# A helical minibinder against a putative transcriptional regulator from Spirochaetia

The starting design is a 63-residue minibinder with three helices, set against a largely helical site on a putative transcriptional regulator from Spirochaetia. The target sequence may represent a single domain of that protein.

Target sequence: MRSLKNHLDNKLKSKSFKEKFEEEKELVNISIELQSLREKKGLSQSDLAKKAHVTQQQLSKIENGINCNLSTFLKVCHALDLEISIKNRKLSA

Starting design: SDDFAQKALKKATQDVVKYAKKGDKKKKDELLEDLFDALLILVDEGEITRPEAVQAFKAGLRQ

Predicted complex (target, then binder):
Amino acid sequence: MRSLKNHLDNKLKSKSFKEKFEEEKELVNISIELQSLREKKGLSQSDLAKKAHVTQQQLSKIENGINCNLSTFLKVCHALDLEISIKNRKLSA
Amino acid sequence: SDDFAQKALKKATQDVVKYAKKGDKKKKDELLEDLFDALLILVDEGEITRPEAVQAFKAGLRQ
């Protein structure tokens, strides 16, 4: 982990890499949270896909952090009883 | 490259398991963050796919 951490720290010196890395991390975290919520509700991927009116392949892509159409994402969120809102990021001091 | 990334992943996974067995939840959570970062680096470098990284991280969470 120490050598991997040094490798990551070196890559993060690039602003463009840092922005890409943070975006990837956010996408994957969202994907994990959606899958976890589905599992807590006792729904299979097939069950949720049917409820959301999306294909099981589309849902699998979302749960694995693969980019998808925004409308597909919203359908899955609504089927999980989630509401999506937009807010500004807070600036750090 | 491939050797470095794979060795780093193996070490990260072993550390999560080690501290999960010790019952040290705080240290386990710290190592899970390191595992997540390692997996995302491997995806960016093309060493693993994003689905593989998500599954590996979820396996670490279940420890």

All structures and effects on binding described here are computational predictions, not laboratory measurements.

The binder's first helix lies beside the target's N-terminal residues. Its second helix presents F36, L40 and I41 to a surface that includes target L8, F21 and V28, while nearby acidic side chains pair with target lysines. Its third helix runs from R50, beside target E24, past target I32 to K58 and R62, which both reach target E39.

Each mutant is made from, and compared with, the best design so far, called the working design.

## F36D

The F36D mutant is predicted to perform worse against the target than the starting design. Binder F36 rests against target K25, V28 and N29, and with aspartate in its place the binder has no reliable position. A short, charged side chain is probably a poor substitute for a ring that covers a valine and the hydrocarbon part of a lysine.

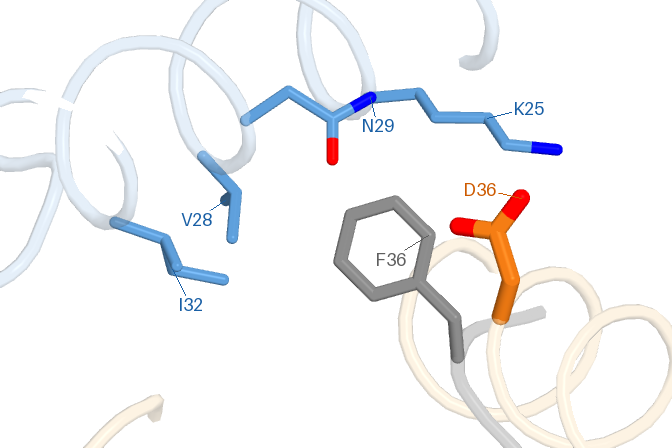
F36D is overlaid on the starting pose, with the old side chain in gray, the new one in orange, and target K25, V28, N29 and I32 in blue. The close-ups each come from a single predicted structure, whose polar contacts are dashed; a bond that most other predictions lack is treated as absent in the text.

## R50Q

With R50Q, affinity is expected to decrease. Binder R50 forms a salt bridge with target E24, lies against target V28, N64 and G65, and hydrogen-bonds to the backbone of that glycine. The mutant cannot be placed with confidence. Glutamine can donate hydrogen bonds, but it lacks the charge and reach that seem to let arginine link these parts of the target.

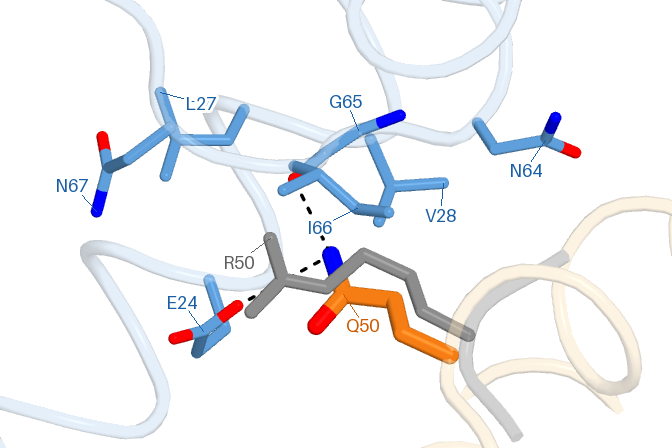
R50Q is shown with target E24, V28, N64 and G65.

## R50A

The model indicates that R50A weakens the interface. Alanine can supply neither the salt bridge to target E24 nor the side-chain hydrogen bond to target G65, and no dependable complex emerges. As with glutamine, the loss of arginine's interactions is the likely cause.

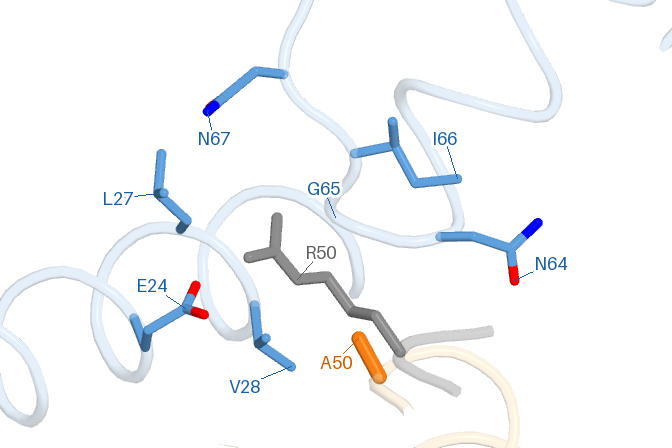
R50A is overlaid on the starting pose near target E24, L27, V28 and G65.

## I41R

Against the target, I41R is computed to fare worse than the working design. Binder I41 contacts target H7 and L8, whereas the arginine mutant's placement is uncertain. A positive charge plausibly sits badly beside that leucine and close to target K11.

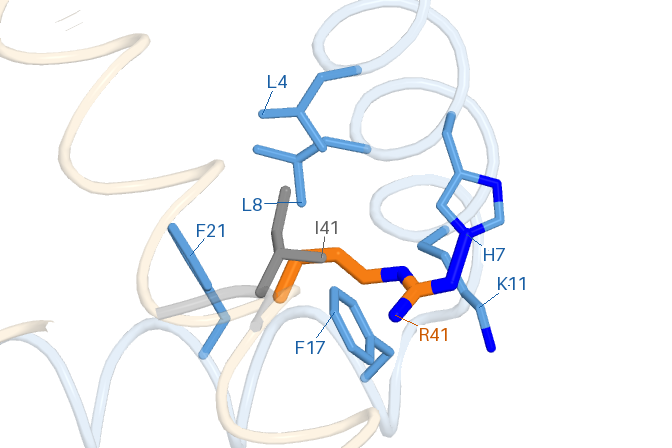
I41R is shown among target H7, L8, K11 and F17.

## K58M

With K58M, predicted affinity rises greatly. Binder K58 forms a hydrogen bond with target Q35 and a salt bridge with target E39. Methionine gives up both bonds, stays against Q35 and gains contact with target I32. Covering this hydrophobic residue appears to be worth more than the polar pairings, which must compete with water.

Elsewhere, binder A12, E33 and D37 lose their contacts with target M1, K25 and F21, respectively. K58M is carried forward in the working design.

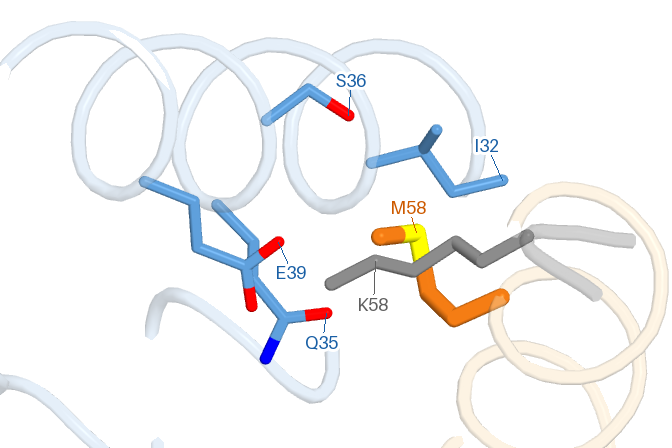
K58M is shown with target I32, Q35, S36 and E39.

## M58L

In the model, M58L leaves the interface about as strong as before. Leucine keeps methionine's contact with target I32 but not the one with target Q35, which suggests that nonpolar contact with the isoleucine is what matters most here. The working design retains M58.

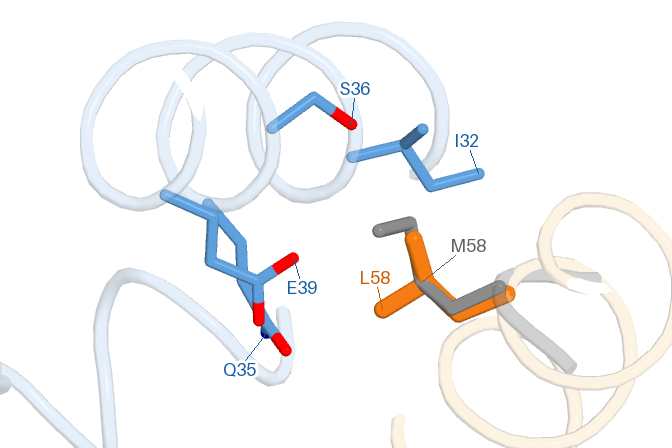
M58L is shown beside target I32 and Q35.

## L40Y

The L40Y mutant is predicted to perform far worse than the working design. Binder L40 sits among target F21, E24, K25 and V28, and tyrosine leaves the complex without a well-defined arrangement. The space probably cannot accommodate a longer, rigid ring with a polar tip.

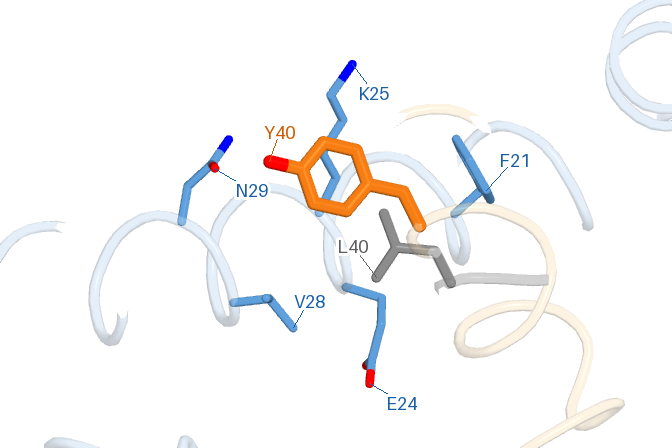
L40Y is overlaid on the working design's pose among target F21, E24, K25 and V28.

## R50Y

With R50Y, affinity is expected to fall sharply. In the working design, R50 lies along target L27 and V28 while bonding to target E24 and the G65 backbone. The mutant yields no trustworthy binding geometry. Tyrosine offers bulk but no positive charge, so size alone does not seem to satisfy this site.

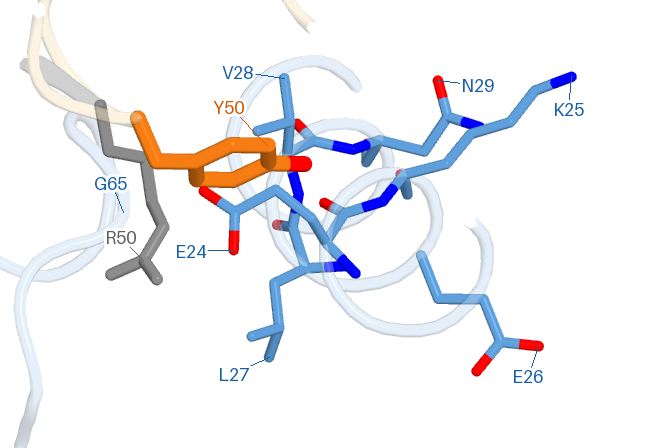
R50Y is overlaid on the working design's pose near target E24, L27, V28 and G65.

## F4Q/R62V

The model indicates that F4Q/R62V greatly weakens the interface. The pair removes a ring that lies against target S3, L4 and H7, along with the charge that pairs with target E39. Where the mutant sits is unclear, and the loss cannot be apportioned between the two mutations.

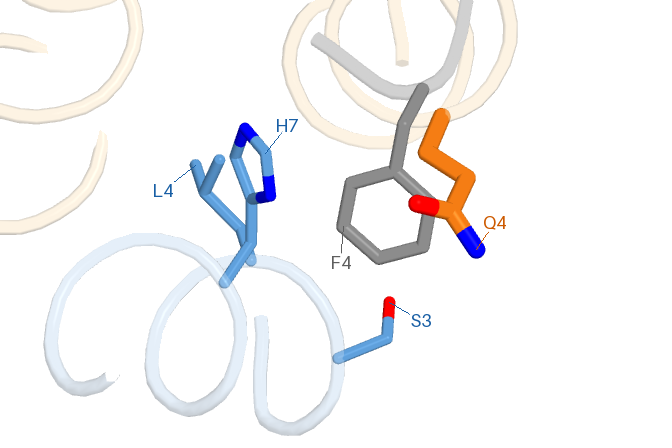
F4Q is shown with target S3, L4 and H7.

## V54I/F57Y

Against the target, V54I/F57Y is predicted to perform better than the working design. Binder I54 touches target V28 and N64, as valine does, and Y57 keeps phenylalanine's contact with target I32. Binder L40 loses its contact with target E24.

These contacts do not explain the gain. Isoleucine may fill its space more fully, but neither mutation is tested alone. Both enter the working design.

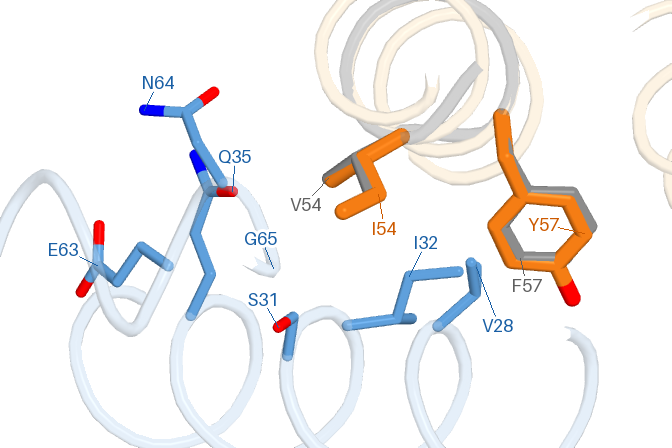
V54I/F57Y is shown with target V28, S31, I32 and N64.

## V43I/I54Q

With V43I/I54Q, computed affinity drops steeply. Binder position 43 touches target E24 with either side chain, and binder L40 regains contact with that glutamate. Binder Q54 stays against target N64 and hydrogen-bonds to the backbone of target E63, but loses target V28. The new bond may be poor compensation for that hydrophobic contact, although V43I could also contribute.

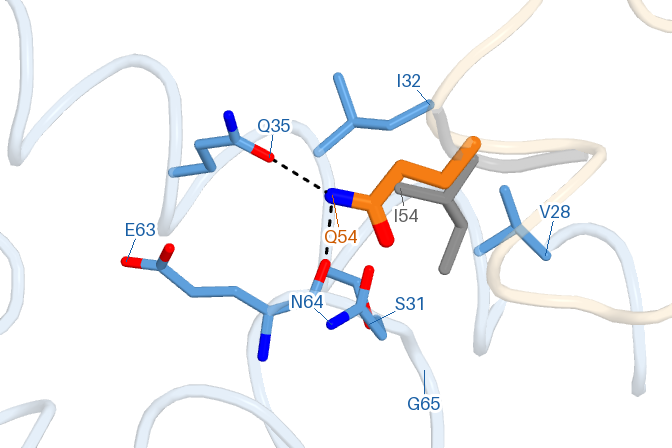
I54Q is shown with target V28, E63 and N64.

## R50Y/M58L

In the model, R50Y/M58L makes the interface much weaker. The working design holds target E24 and G65 through R50, and target I32 and Q35 through M58, while the mutant finds no convincing placement. The earlier single mutants point to R50Y as the likely cause, since M58L alone makes little difference.

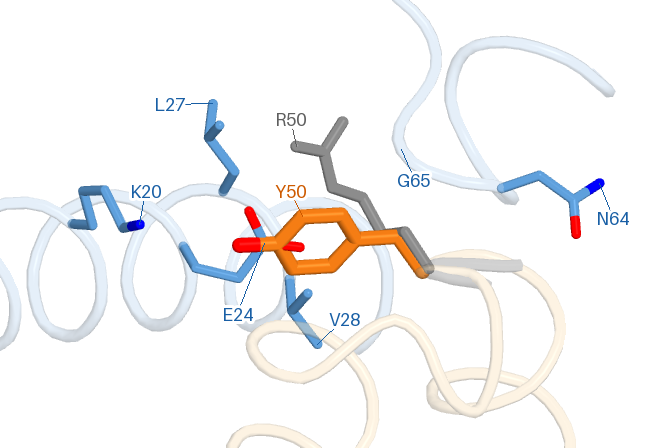
R50Y is overlaid on the working design's pose beside target E24, V28, N64 and G65.

## S1L/L40E

The S1L/L40E mutant is computed to fare far worse than the working design. Binder S1 lies in a loop with no consistent target contact, whereas L40 meets target F21, K25 and V28. The mutant's position is unresolved. Burying a carboxylate there, near target E24, is the more plausible problem, though its effect is not isolated.

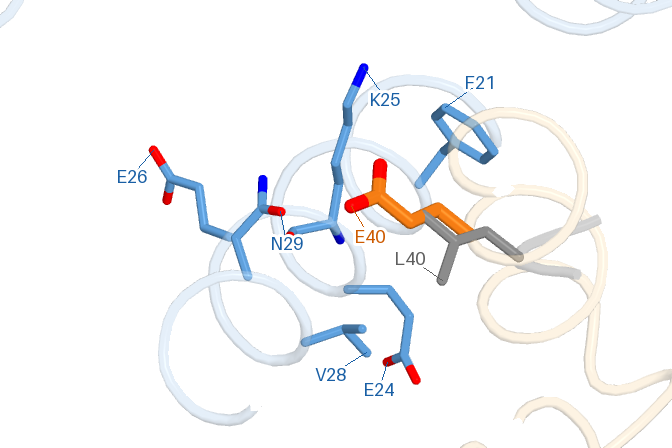
L40E is overlaid on the working design's pose among target F21, E24, K25 and V28.

## R62M

With R62M, affinity is expected to decrease. The salt bridge from binder R62 to target E39 gives way to a glancing contact. The contrast with K58M is instructive: methionine at position 58 reaches a hydrophobic partner, while here it apparently finds nothing to repay the lost charge pair.

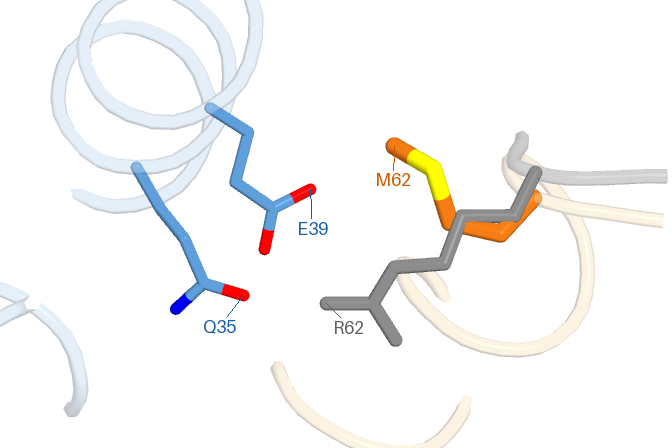
R62M is shown with target Q35 and E39.

## D3E/D34K

The model indicates that D3E/D34K weakens the interface. Binder position 3 has no lasting target contact in either form. Binder D34 lies against target M1 and L4, but lysine only grazes L4, and a new hydrogen bond from binder Q55 to target Q35 does not rescue the mutant. Looser contact with the target's N-terminus may be responsible, although the mutations are not separated.

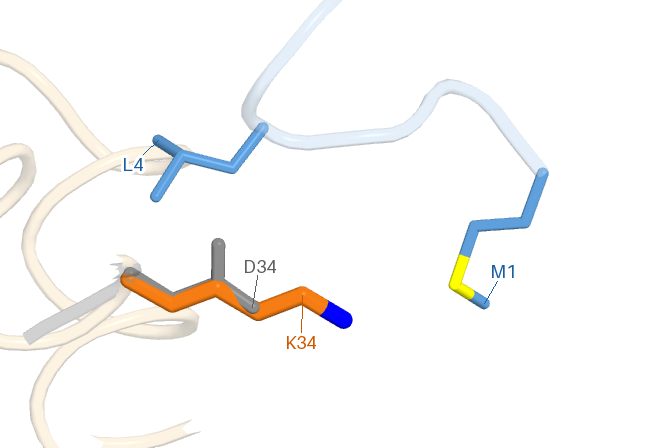
D34K is shown with target M1 and L4.

## D44V

Against the target, D44V is predicted to perform far better than the working design. Binder D44 touches target F17 and forms a salt bridge with target K20. Valine gives up that bridge and nestles among target F17, K20, F21 and E24. Its neighbours gain too, as binder L40, I41 and E45 add contacts with target E24, F17 and K11, respectively.

A compact nonpolar side chain probably suits the two aromatic rings better than a carboxylate, which is costly to strip of water. D44V joins the working design.

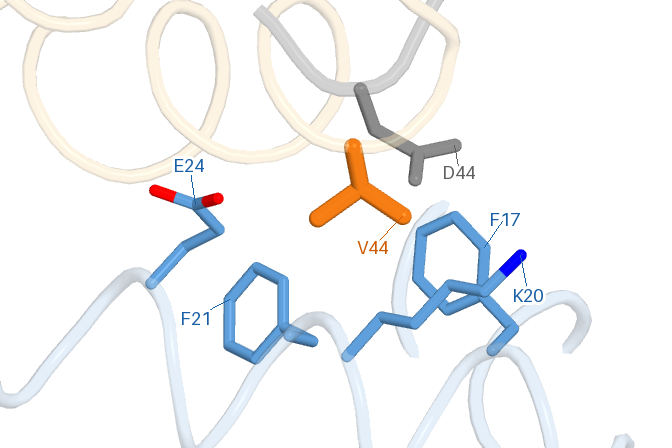
D44V is shown with target F17, K20, F21 and E24.

## F4T

With F4T, predicted affinity stays about the same. Binder F4 contacts target S3, L4 and H7, while threonine reaches only H7. The ring therefore seems dispensable in this background, a reason for caution in blaming the F4Q/R62V result on its loss. The working design keeps F4.

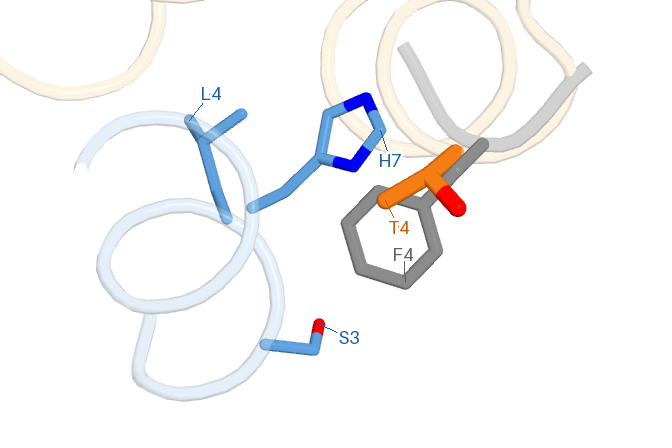
F4T is shown beside target S3, L4 and H7.

## The final design

The best design overall carries D44V/V54I/F57Y/K58M. It is predicted to bind far better than the starting design, and its interface is modelled with confidence.

Final sequence: SDDFAQKALKKATQDVVKYAKKGDKKKKDELLEDLFDALLILVVEGEITRPEAIQAYMAGLRQ

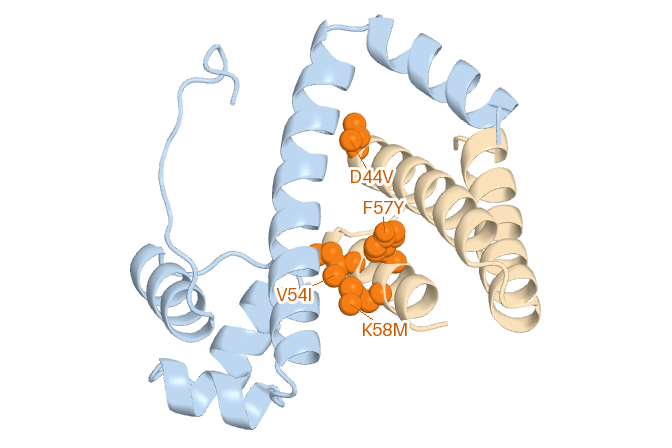
The final complex is shown with the target in pale blue, the binder in pale orange and the side chains of D44V/V54I/F57Y/K58M as orange spheres.

## What this target wants from a binder

The predictions favor hydrophobic coverage running from target F17 and F21 through V28 to I32. On the binder's second helix, this means an aromatic ring at 36, leucine at 40, isoleucine at 41 and a compact nonpolar residue such as valine at 44. On the third, it means methionine or leucine at 58, with I54 and Y57 favored as a pair. Both of the largest predicted gains exchange a salt bridge for nonpolar contact along this surface.

Charge is still favored in particular places. Binder position 50 calls for arginine, which links target E24 to the G65 backbone and outperforms glutamine, alanine and tyrosine. Arginine is also preferred at binder position 62, opposite target E39, whereas position 4 accepts threonine in place of phenylalanine.

The predictions argue against aspartate at binder position 36, arginine at 41 and tyrosine at 40. On the less direct evidence of double mutants, they also disfavor glutamate at 40, glutamine at 54 and lysine at 34.